A leucine, the first of three in a row along an exposed strand, stands out on the surface of this bacterial acylphosphatase. Glutamates follow farther along the strand, with arginines nearby.

The target sequence is: MQGAVLIEARRIRVTGRVQGVGFRYFSCEQARRQGLLGWVQNEPDGAVTGWLQGNTEAVQRMLLWLEQGPDAARVLLLEVETCELDPGLQGFDIRR

The starting minibinder is: DLLLLSDEELLERLLNDAPASVSREAFAALIERAGGARIDSPFEIVPNGVSFSSGWEIFIPPSARAAFQRNPAFFLSVFRDIRERELRRRRQ

That leucine is the target's L76. The binder's third strand pairs with the target's backbone at L78, V80 and T82, while its helices cover L76 and L77 and reach E79 and E81. All structures and binding effects here come from computation, not experiment.

The first candidate, A64→Y, alters a helical alanine that rests against the target's L76. Taken alone, it is predicted to bind far less tightly than the starting design. The model cannot place this binder reliably, so its contacts are unknown, but tyrosine is plausibly too bulky for the space.

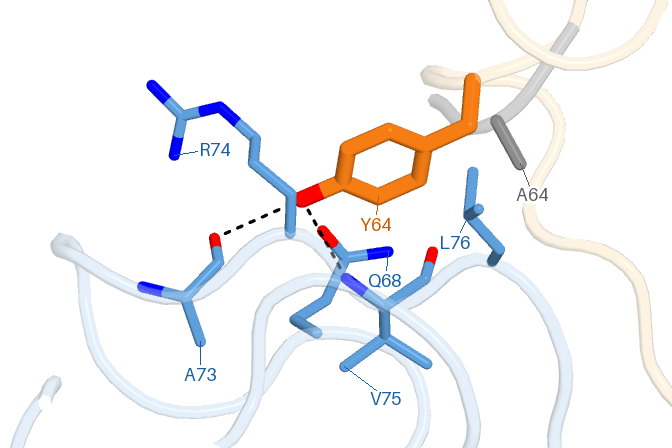
A64→Y near the target's V75 and L76, with the old side chain gray, the new one orange and target residues blue. Here and below, any dashes link polar atoms that lie close in one sampled model; the description keeps to bonds found in a majority of the models.

F68→V shrinks another side chain touching the target's L76. For this variant, predicted affinity holds steady. Valine makes no lasting contact, which suggests the ring is dispensable, perhaps because the binder's A64 and F74 also cover that leucine. The starting design remains the current lead.

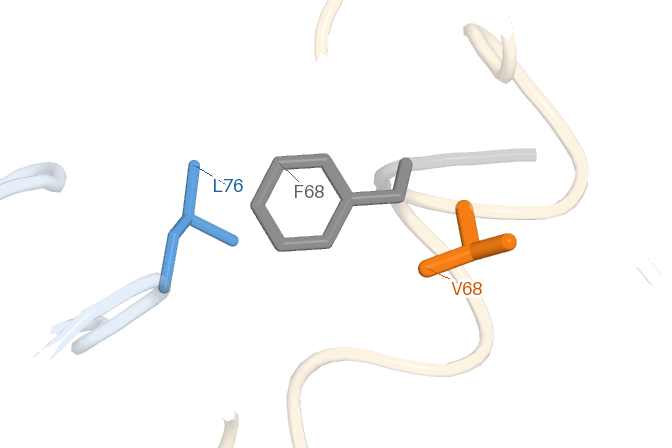
F68→V beside the target's L76.

The binder is next changed by W56→E, at a strand position whose tryptophan lies against the target's E81. What follows is a large predicted impairment, with no dependable pose. A likely cause is the exchange of a broad ring for a negative charge beside the target's acidic E79 and E81.

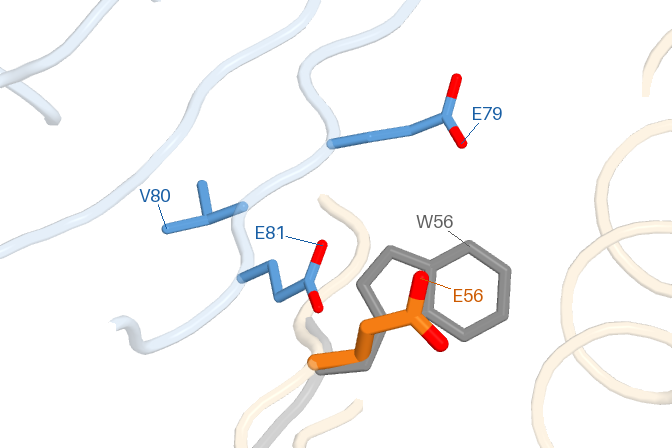
W56→E with the target's E79, V80 and E81.

A64→L returns to the alanine against the target's L76. The model expects binding to fall sharply and again finds no reliable placement. Leucine is hydrophobic like its would-be partner, so this result and the tyrosine one together point to a lack of room.

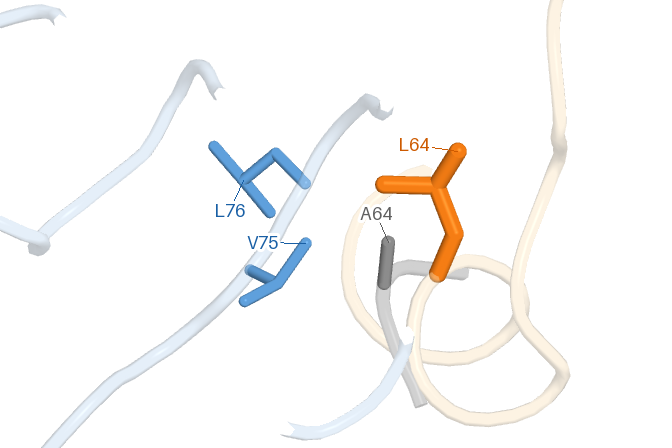
A64→L near the target's V75 and L76.

R38→P replaces a loop arginine that has no stable contact with the target. This variant is predicted to bind more tightly, and it becomes the current lead. Proline makes no contact either, although the binder's W56 now leans on the target's E79. Proline restricts the backbone and might steady the loop, but the contacts do not establish a cause.

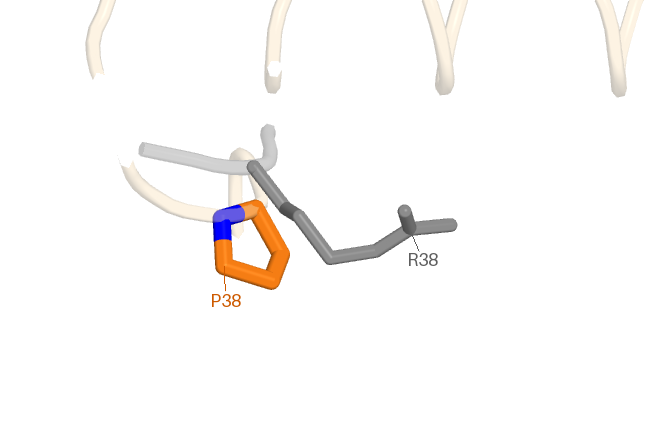
R38→P, with no target residue close enough to draw.

F59→Y adds a hydroxyl to a ring lying on the target's L78 and V80, at a position whose backbone hydrogen-bonds to L78. Computed affinity is essentially unchanged, and phenylalanine stays. Tyrosine keeps the same contacts, so the shared ring probably does the work.

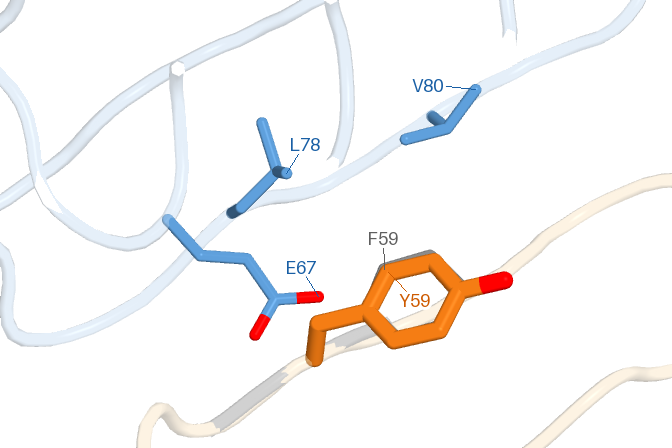
F59→Y with the target's E67, L78 and V80.

With W56→F, the binder gives up the tryptophan now touching the target's E79. The predicted result is stronger binding, and this candidate becomes the current lead, carrying P38 and F56. Phenylalanine contacts both E79 and E81. Alternate side chains on a strand point the same way, and the smaller ring may fit better across the nonpolar stems of these glutamates.

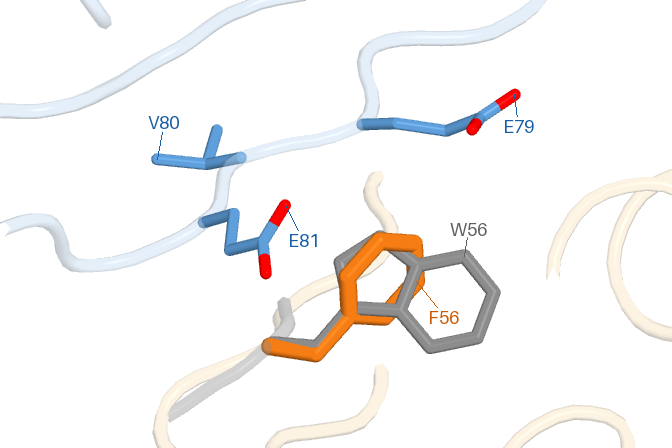
W56→F with the target's E79, V80 and E81.

F59→Y comes up again on this new background, where the phenylalanine touches the target's E67 as well as L78 and V80. The model expects binding to hold, and the replacement is not kept. Tyrosine retains L78, V80 and the backbone bond but loses E67. Elsewhere, like charges approach: binder E86 nears target E81, and binder R89 nears target R11. These shifts appear to matter little overall.

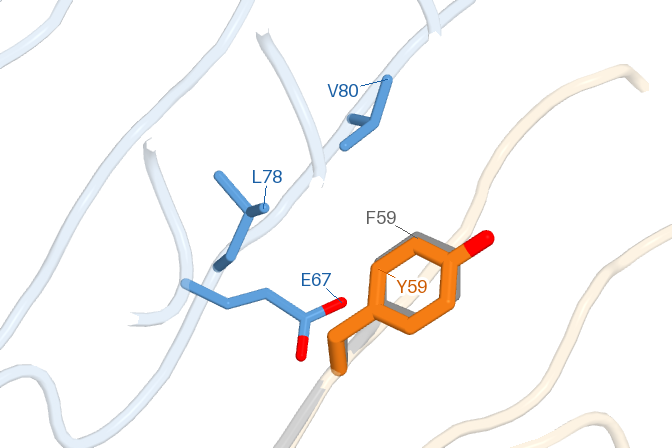
F59→Y in the F56 background, with the target's E67, L78 and V80.

S63→G removes a helical serine that only grazes the target's Q68 and V75. This candidate is expected to bind about as tightly as the current lead, which stays in place. Glycine loses those faint contacts, suggesting they contribute little.

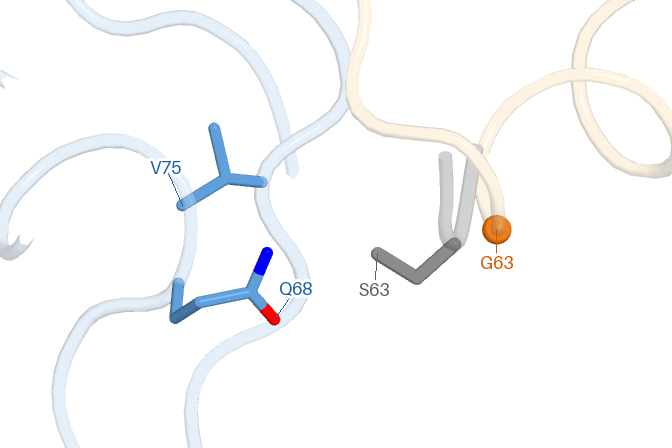
S63→G near the target's Q68 and V75.

V46→I enlarges a residue in the binder's first strand that makes no regular contact with the target. Predicted affinity improves, and I46 joins P38 and F56 in the current lead. Isoleucine also stays clear of the target, so the contacts leave the gain unexplained. Better packing within the binder is one possibility.

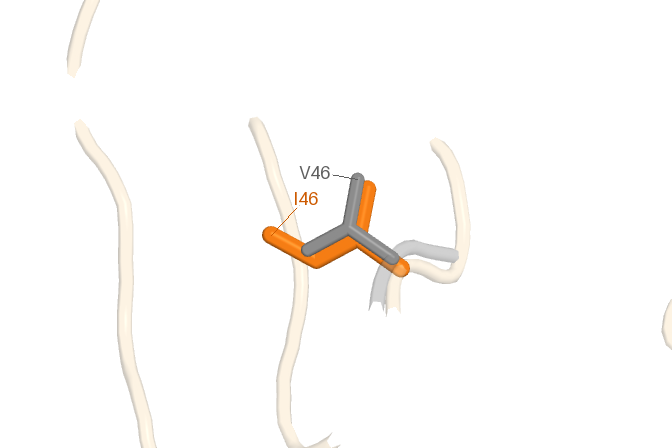
V46→I, with no target residue near enough to show.

E57→V changes a glutamate that forms a salt bridge with the target's R10 and a backbone hydrogen bond with V80. The modelled effect is weaker binding, so glutamate stays. Valine preserves the V80 bond but cannot pair with arginine, and the backbone bond between binder G55 and target T82 also disappears. The salt bridge may help hold this end of the strand in place.

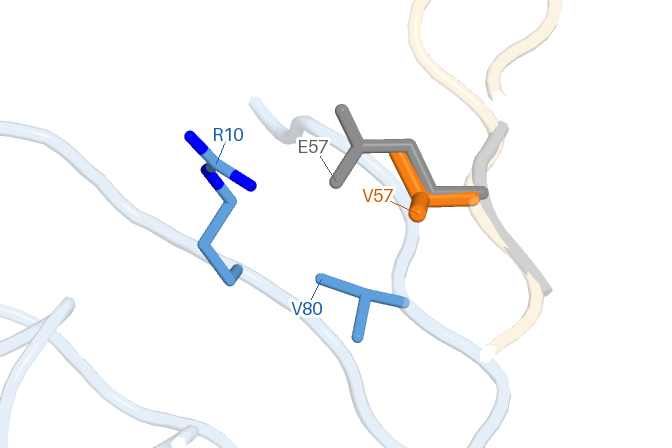
E57→V with the target's R10 and V80.

For F56→H, which replaces the ring spanning the target's E79 and E81, the model expects binding to stay level. Histidine hydrogen-bonds to E79 and rests on E81. The binder's I82 takes over from its V78 against target L77, and its R89 bonds to the target's T82 backbone. A polar ring thus seems to serve about as well, though F56 is retained.

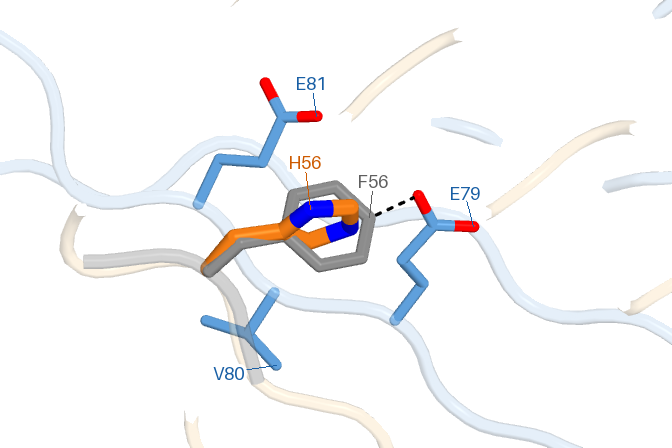
F56→H with the target's E79, V80 and E81.

N48→F alters a loop asparagine that hydrogen-bonded to the target's E67 at the start and now just brushes it. This variant is predicted to bind far less tightly than the current lead. Phenylalanine finds no steady partner, while binder I82 replaces V78 against target L77 and binder R89 leans on target E81. These modest shifts hardly explain so large a drop; the loop may need asparagine for its shape.

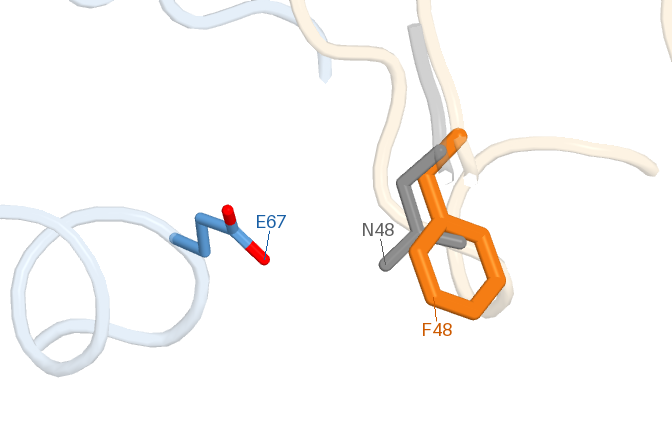
N48→F near the target's E67.

R85→L replaces a helical arginine that forms a salt bridge with the target's E79 while lying against the like-charged R13. Computed affinity declines steeply. Leucine only skims E79 and E81, and the binder's I58 and I82 lose contact with target L77 and E79 respectively, although N48 and F59 regain target E67. The salt bridge probably anchors this helix and outweighs any repulsion from R13.

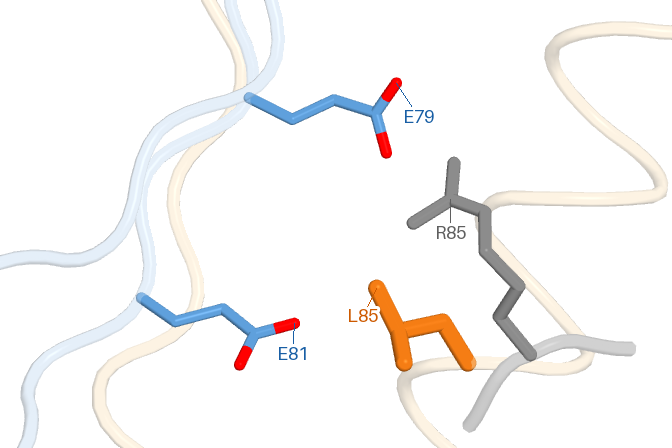
R85→L near the target's E79 and E81, with the old binder laid onto the new pose.

E57→D shortens the acidic side chain paired with the target's R10. No net effect on binding is predicted, and E57 remains. Aspartate keeps both the salt bridge and the backbone bond to V80. Set beside the valine result, this suggests that charge matters more here than length.

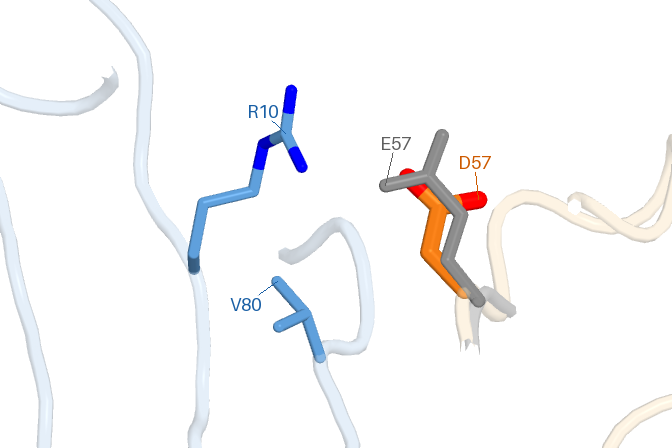
E57→D with the target's R10 and V80.

For F59→D, which removes the ring lying on the target's L78 and V80, the model expects binding to fall a long way. Aspartate keeps its hold on L78 but loses V80 and sits against the like-charged E67. Binder I82 gains target L77, but the E57 salt bridge to target R10 and the P61 contact with target V75 vanish. Lost hydrophobic cover and charge repulsion probably both contribute.

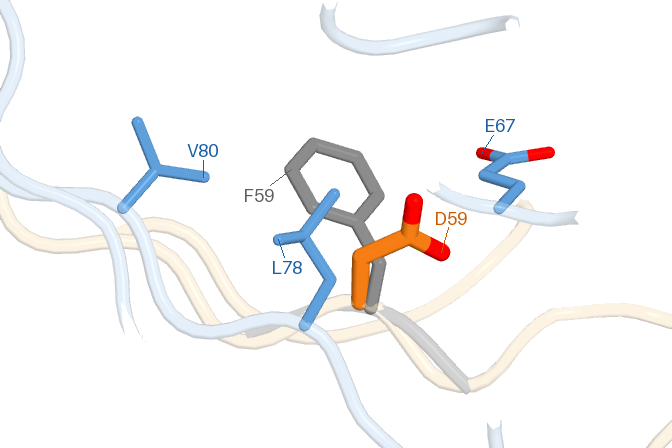
F59→D with the target's E67, L78 and V80.

The best design overall combines R38→P/V46→I/W56→F. It is predicted to bind far better than the start, with a confidently modelled interface.

Its sequence is: DLLLLSDEELLERLLNDAPASVSREAFAALIERAGGAPIDSPFEIIPNGVSFSSGFEIFIPPSARAAFQRNPAFFLSVFRDIRERELRRRRQ

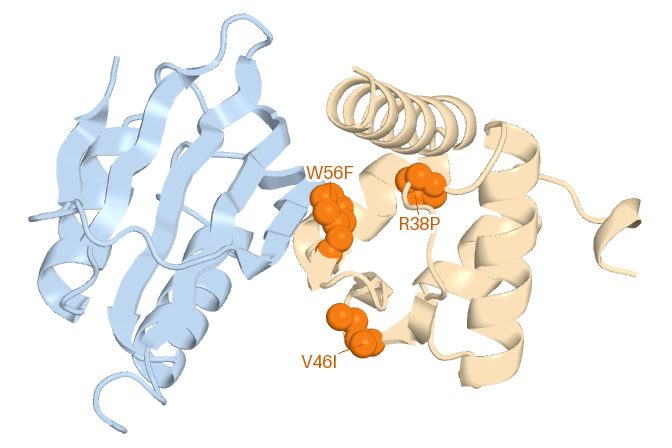
The final complex, with the target pale blue, the binder pale orange and the side chains that differ from the start as orange spheres.

The predictions favor a binder strand that pairs with the target's backbone at L78, V80 and T82. Along it, binder position 56 suits a compact ring, phenylalanine or histidine, over target E79 and E81. Position 57 suits either acid facing target R10, and position 59 suits phenylalanine or tyrosine over target L78 and V80. From the binder's helices, the predictions favor a small alanine at 64 against target L76 and an arginine at 85 paired with target E79, while positions 63 and 68 tolerate smaller residues. Away from the interface, they prefer P38 and I46, for reasons that remain uncertain. They argue against bulk at 64, negative charge at 56 or 59, phenylalanine at 48, and trading the salt bridges at 57 and 85 for hydrophobic side chains.